Nanobody variants against a Gordonia non-ribosomal peptide synthetase

Target, possibly a single domain of the synthetase: MAVMMAELLEDIRRRAEATPRLVAVRLGEEVVSYGALHESITSYEAVMDRHGMSQEAAFHAGLMHCVPALTQIEGVAERNRVTSEIVAWLGRGIDGGEGRHLRAVS

Starting nanobody, numbered sequentially rather than by an antibody scheme: QLQLVESGGGLVQAGGSLRLSCTASGSSDILGWFRQGPGKEREFVAIIIVIYGLTYYVDSVKGRFTISRDNAKNTLYLQMNSLKSEDTAVYYCAALDTSGSRFAYWGKGTRVTVSS

A model of the two together, with the target as the first chain:
Amino acid sequence: MAVMMAELLEDIRRRAEATPRLVAVRLGEEVVSYGALHESITSYEAVMDRHGMSQEAAFHAGLMHCVPALTQIEGVAERNRVTSEIVAWLGRGIDGGEGRHLRAVS
Amino acid sequence: QLQLVESGGGLVQAGGSLRLSCTASGSSDILGWFRQGPGKEREFVAIIIVIYGLTYYVDSVKGRFTISRDNAKNTLYLQMNSLKSEDTAVYYCAALDTSGSRFAYWGKGTRVTVSS
Repeated sequence: MAVMMAELLEDIRRRAEATPRLVAVRLGEEVVSYGALHESITSYEAVMDRHGMSQEAAFHAGLMHCVPALTQIEGVAERNRVTSEIVAWLGRGIDGGEGRHLRAVS
Repeated sequence: QLQLVESGGGLVQAGGSLRLSCTASGSSDILGWFRQGPGKEREFVAIIIVIYGLTYYVDSVKGRFTISRDNAKNTLYLQMNSLKSEDTAVYYCAALDTSGSRFAYWGKGTRVTVSS
């Protein structure tokens, strides 16, 4: 991941606080707000932290849980490509972002 | 109830390799390996987020351990290379519950002893 996970998570938190109903992720018919995304990640952070696991694991688990359309994508490679595009989109406003940016909400 | 059964533990020399297996009676989206060393709390070793094939490891095993899954056999593996005495532990296979709140399903564990 080209963007540091801590920076991405902090940006999501700030956006969830400021604009909780703004769309963070759109995939197929699924529309996920910053508020919903942040809540999902936070719930997984608690369990991951209890076991000494990384914030990265909590982020991906949270995304999977609130965007179940990801399970509809056939093939691991295509799921990873789509997930990488979502991450690049979510990190689009962060200094030093090196990933590709896509319009997940357009 | 999801049932998890580990196998593959044993005695191995430092620097050696061992592969652990965990057979699951059903599916889970997040599977992992934990371990408990002598006199220590149980600790995270590795997880796989199945739909992505994405893996995460505790720093002390990075580059030495590989978690993987055989979908056809519904089997989770932990390949352990370059073993050290500090890797001595009972290794547990675990699955996160469907609510995502905790690792609710655990195997009975398989013992790994690394001799110097």

Every structure and every effect on binding described here comes from computation, not experiment.

1. Is the binder's I30->T variant predicted to bind more weakly or more strongly than the starting sequence? More weakly, most likely. I30 rests against target M64, and threonine, being smaller and more polar, probably suits that methionine less well. The variant cannot be placed reliably, and the starting design remains the parent sequence.

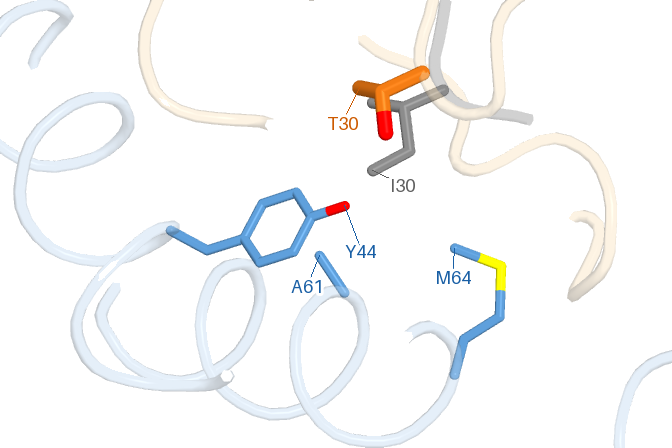
Binder edit I30->T near target Y44, A61 and M64, with the old side chain gray, the new one orange and target residues blue. In every panel, a dashed line is a polar contact in that particular model; the discussion ignores those that don't recur across predictions.

2. Is I49->H + Y52->T enhancing, neutral or detrimental for affinity? Detrimental, by prediction. I49 packs against target H60 and A61, while Y52 meets target M64 and T83. Losing hydrophobic contact is a plausible cause, but the new pose is uncertain and neither edit can be blamed alone. Both are dropped.

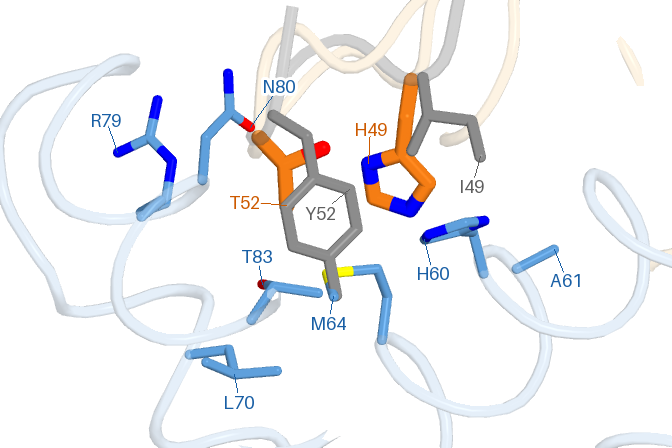
I49->H + Y52->T amid target H60, A61, M64, N80 and T83.

3. Does S101->I rate as positive, negative or null for predicted affinity? Strongly positive, most likely. Serine only grazes target V47 and R50, whereas isoleucine settles against target S43, Y44 and H65. The larger nonpolar side chain appears to cover a patch that serine leaves unused. This variant becomes the parent sequence.

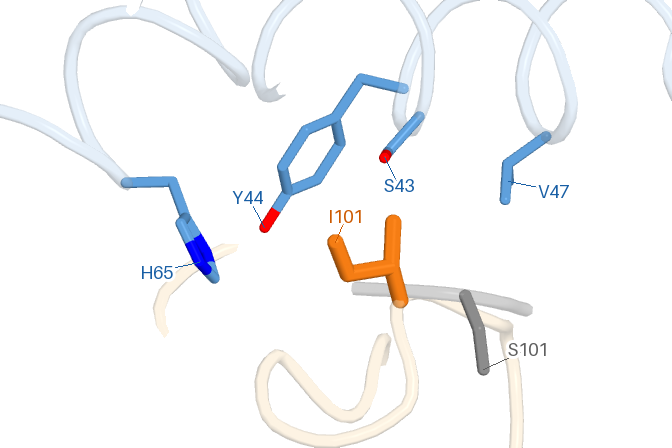
S101->I beside target S43, Y44, V47 and H65.

4. Should I worry about what T98->I does to binding? Yes, binding is predicted to worsen. Threonine brushes target Y44 and H65, and isoleucine makes fuller contact with H65. Elsewhere, however, binder Y52 loses a hydrogen bond to the backbone of target H60, which may outweigh the local gain. T98 stays.

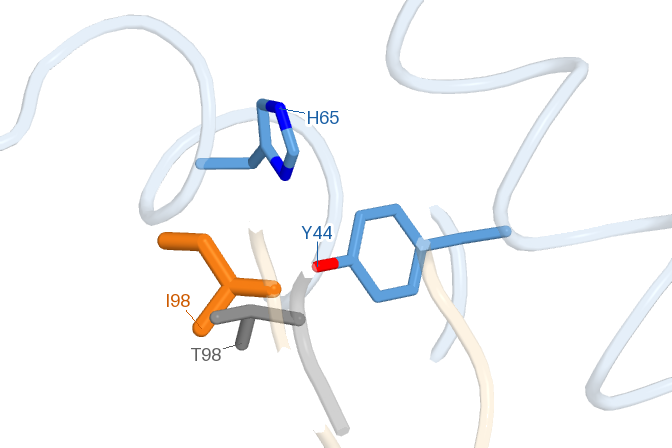
T98->I next to target Y44 and H65.

5. Would L54->N + Y56->L be expected to bind more weakly or more strongly than the parent sequence? Far more weakly, most likely. L54 leans on target H60, and Y56 hydrogen-bonds to that histidine while covering target E56 and A57. Giving up both a nonpolar contact and an aromatic ring may loosen this patch, though no dependable pose confirms it. Neither edit is kept.

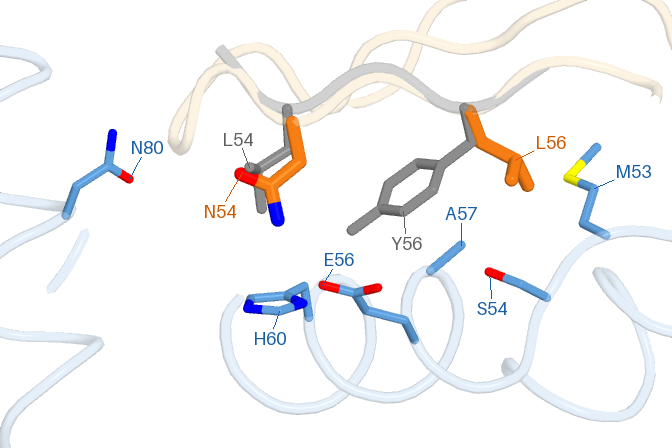
L54->N + Y56->L, laid onto the parent sequence's pose, near target E56, A57 and H60.

6. How should I51->Y be classed: enhancing, neutral or detrimental? Severely detrimental, as modelled. Isoleucine fits among target M64, T71 and R79. Tyrosine keeps the latter two contacts and adds hydrogen bonds to the target backbone at T71 and I73, but loses M64. Nonpolar fit seems to matter more here than extra hydrogen bonds, and I51 is retained.

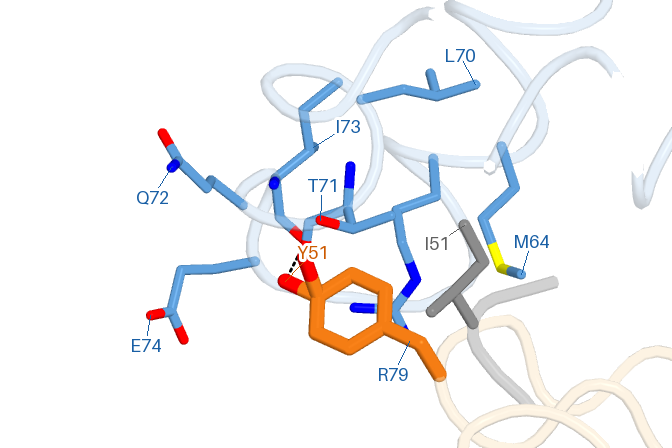
I51->Y among target M64, T71, I73 and R79.

7. Is F103->Q positive, negative or null for computed affinity? Strongly negative, most likely. The phenylalanine ring lies against target V47, H51 and M53, a largely nonpolar surface that a flexible, polar glutamine probably covers poorly. The variant's own contacts are uncertain, and F103 stays.

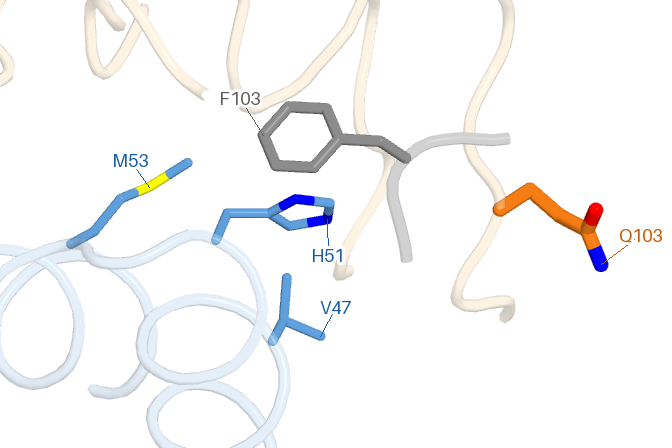
F103->Q, overlaid on the parent sequence's pose, with target V47, H51 and M53.

8. Is I51->L + F103->Y any cause for concern? Yes, predicted binding falls sharply. Leucine changes the branching beside target M64, T71 and R79, and tyrosine adds a hydroxyl near target V47, H51 and M53. Either conservative edit could spoil a close fit, but they come together and yield no trustworthy pose. Both are discarded.

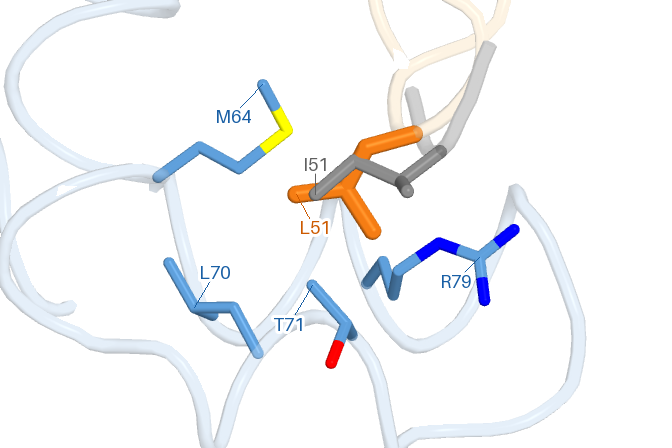
I51->L with target M64, L70, T71 and R79.

9. Would Y52->R weaken or strengthen binding? It is expected to weaken it greatly. Y52 packs against target H60, M64 and T83, hydrogen-bonds to the backbone of the first two, and makes a backbone hydrogen bond with target N80. Arginine keeps only the bond to M64 and lies against target T71 instead, suggesting that it cannot replace the ring's broad packing. The parent sequence stands.

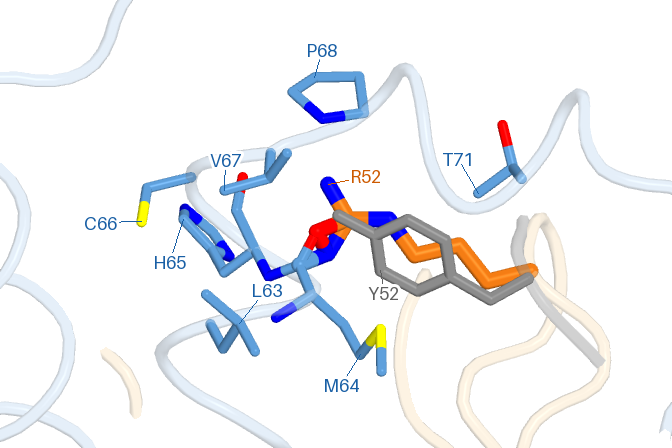
Y52->R, with the old binder laid onto the new pose, near target M64, H65 and T71.

10. Is the effect of I30->L + Y56->W enhancing, neutral or detrimental? Detrimental, according to the prediction. I30 sits against target A61 and M64, while leucine merely skims target M48 and A61. Tryptophan still covers target E56 and A57, but hydrogen-bonds to target S54 in place of H60. Either change could be responsible, and neither is carried forward.

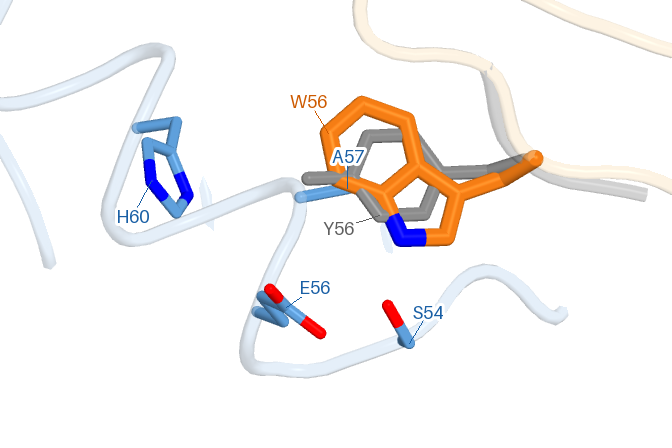
Y56->W beside target S54, E56, A57 and H60.

11. How does Y56->F rate for modelled affinity: positive, negative or null? Positive, most likely. Phenylalanine preserves the packing against target E56 and A57 and gives up the hydrogen bond to target H60. That bond may not repay the cost of taking the hydroxyl out of water. F56 joins the parent sequence.

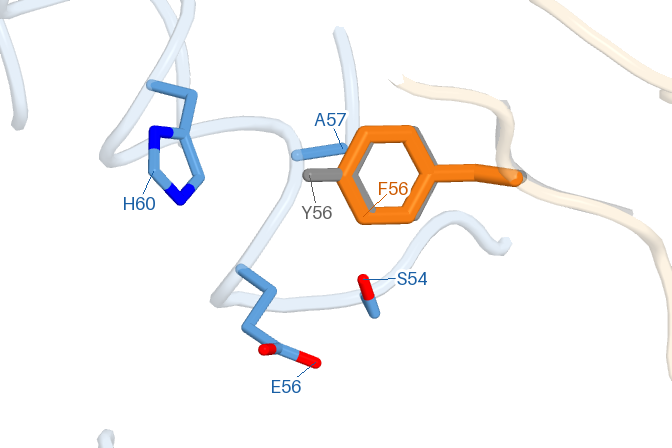
Y56->F beside target S54, E56, A57 and H60.

12. Need I worry about I49->L? Yes, binding is predicted to weaken. Both side chains touch target H60 and A61, but with leucine present, binder I30 loses its contact with A61. The different branching may disturb the neighboring packing, so I49 stays.

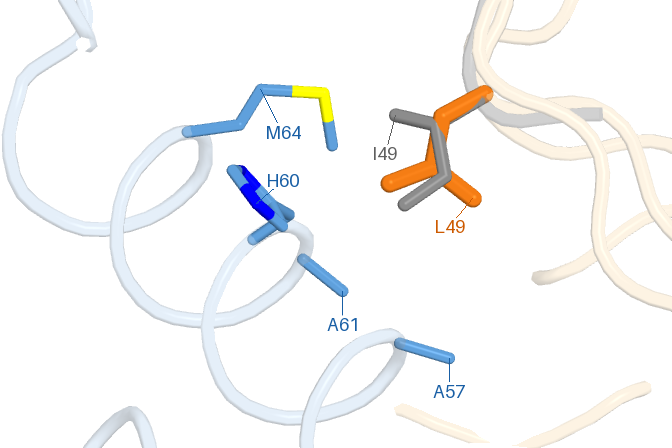
I49->L near target A57, H60, A61 and M64.

13. Is the I47->V variant predicted to hold the target less or more tightly than the parent sequence? Less tightly, most likely. Isoleucine reaches target M48 and M53, whereas valine, one carbon smaller, has only a faint contact with M53. This position seems to need the reach, and the edit is dropped.

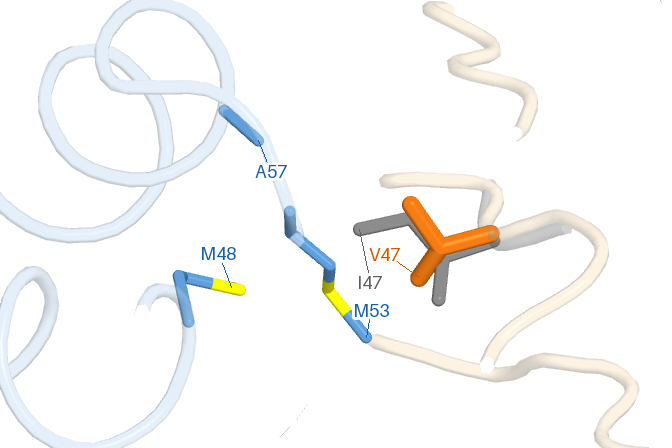
I47->V facing target M48, M53 and A57.

14. Does L54->G count as enhancing, neutral or detrimental? Highly detrimental, as computed. Leucine rests on target H60, while glycine makes no lasting contact. Binder I49 also loses target A61, although binder I51 gains target L70. Lost packing and a more flexible loop could both contribute. L54 is retained.

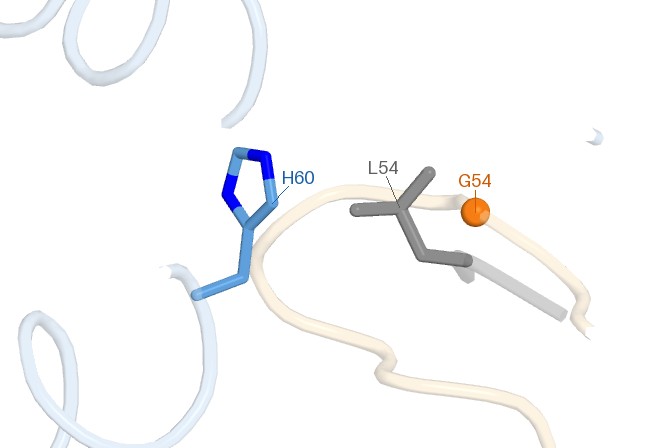
L54->G next to target H60.

15. Is I101->H positive, negative or null for predicted affinity? Strongly negative, most likely. Histidine keeps target S43 and Y44 but loses H65, and binder I30 slips off target A61. Together with the serine comparison, this suggests a preference for a hydrophobic side chain. I101 stays.

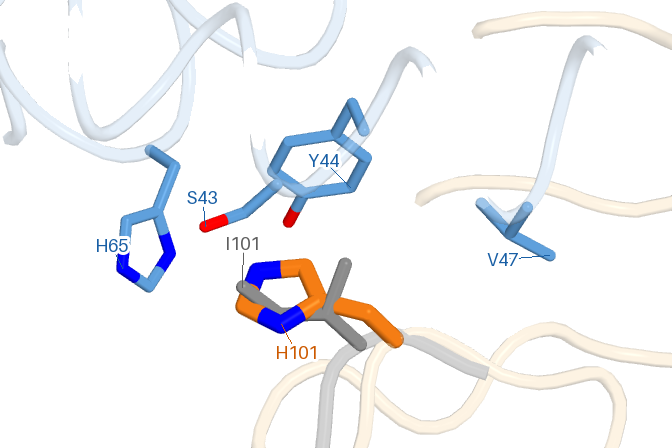
I101->H beside target S43, Y44, V47 and H65.

16. Should I be concerned about I51->V + F56->Y? Yes, binding is expected to worsen. Valine retains isoleucine's contacts with target M64, T71 and R79, and tyrosine restores the hydrogen bond to target H60. Undoing the favorable edit of variant 11 may explain the decline, leaving valine's own effect unclear. The parent sequence is unchanged.

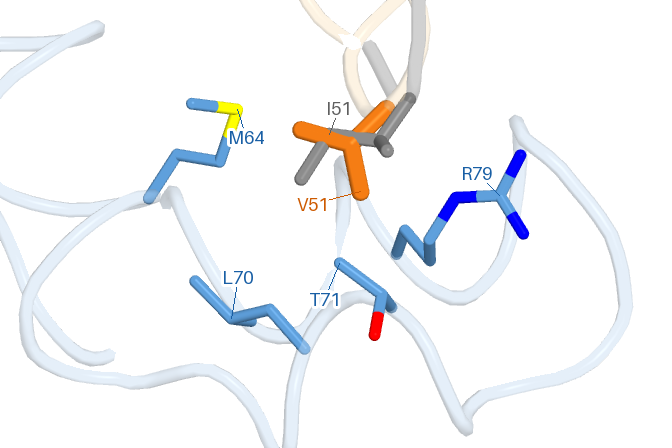
I51->V with target M64, L70, T71 and R79.

17. Would Y52->F make predicted binding weaker or stronger? Stronger, most likely. Phenylalanine loses the hydrogen bond to the backbone of target H60, but keeps the packing against target H60, M64 and T83 and the backbone hydrogen bond with N80. It also reaches target L70, suggesting that this site prefers a wholly nonpolar ring. F52 enters the parent sequence.

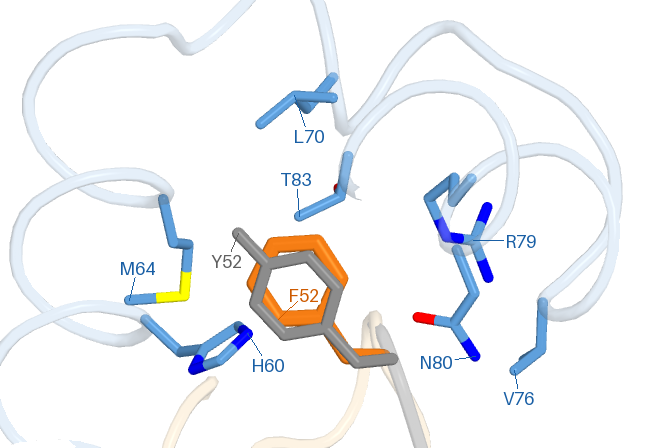
Y52->F among target H60, M64, L70, N80 and T83.

18. Is I47->M + G53->D enhancing, neutral or detrimental? Enhancing, by prediction. Methionine meets target M48 and M53 as isoleucine does, and aspartate, like glycine, hardly reaches target V76. The contacts do not explain the gain, and neither edit can be credited alone. Both are kept.

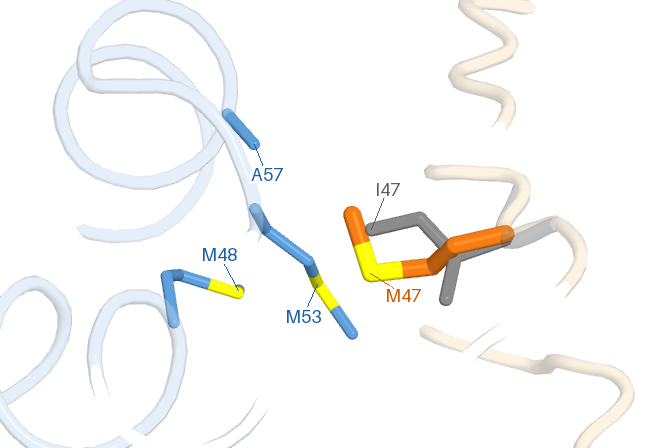
I47->M facing target M48, M53 and A57.

The best design overall is variant 18, which carries I47->M + Y52->F + G53->D + Y56->F + S101->I. Its interface is modelled with confidence, and its predicted binding is far better than that of the starting nanobody.

Its sequence: QLQLVESGGGLVQAGGSLRLSCTASGSSDILGWFRQGPGKEREFVAMIIVIFDLTFYVDSVKGRFTISRDNAKNTLYLQMNSLKSEDTAVYYCAALDTSGIRFAYWGKGTRVTVSS

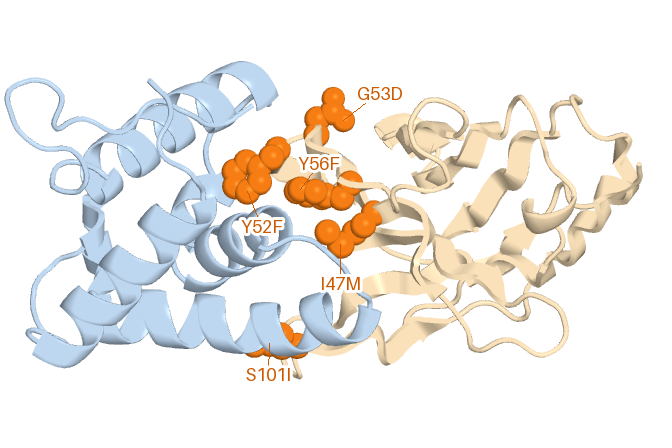
The whole final complex, with the target pale blue, the binder pale orange and the side chains that differ from the start as orange spheres.

What does this target want from a binder? The predictions favor closely fitted hydrophobic side chains across a mostly helical surface. Binder I30, I49, I51, F52 and L54 cover the area around target H60, A61 and M64, with I51 and F52 adding backbone hydrogen bonds to target R79 and N80. Binder M47 and F103, alongside the untested F34 and F44, cover the patch formed by target V47, M48, H51 and M53. Binder I101 extends the interface over target S43, Y44 and H65, and binder F56 lies on target E56 and A57.

On the binder, the predictions prefer isoleucine at 30, 49, 51 and 101, leucine at 54, phenylalanine over tyrosine at 52 and 56, a nonpolar ring at 103, and more reach than valine offers at 47. They discourage shrinking these side chains to the point of losing contact, making them polar or charged, trading packing for hydrogen bonds, and treating leucine as interchangeable with isoleucine.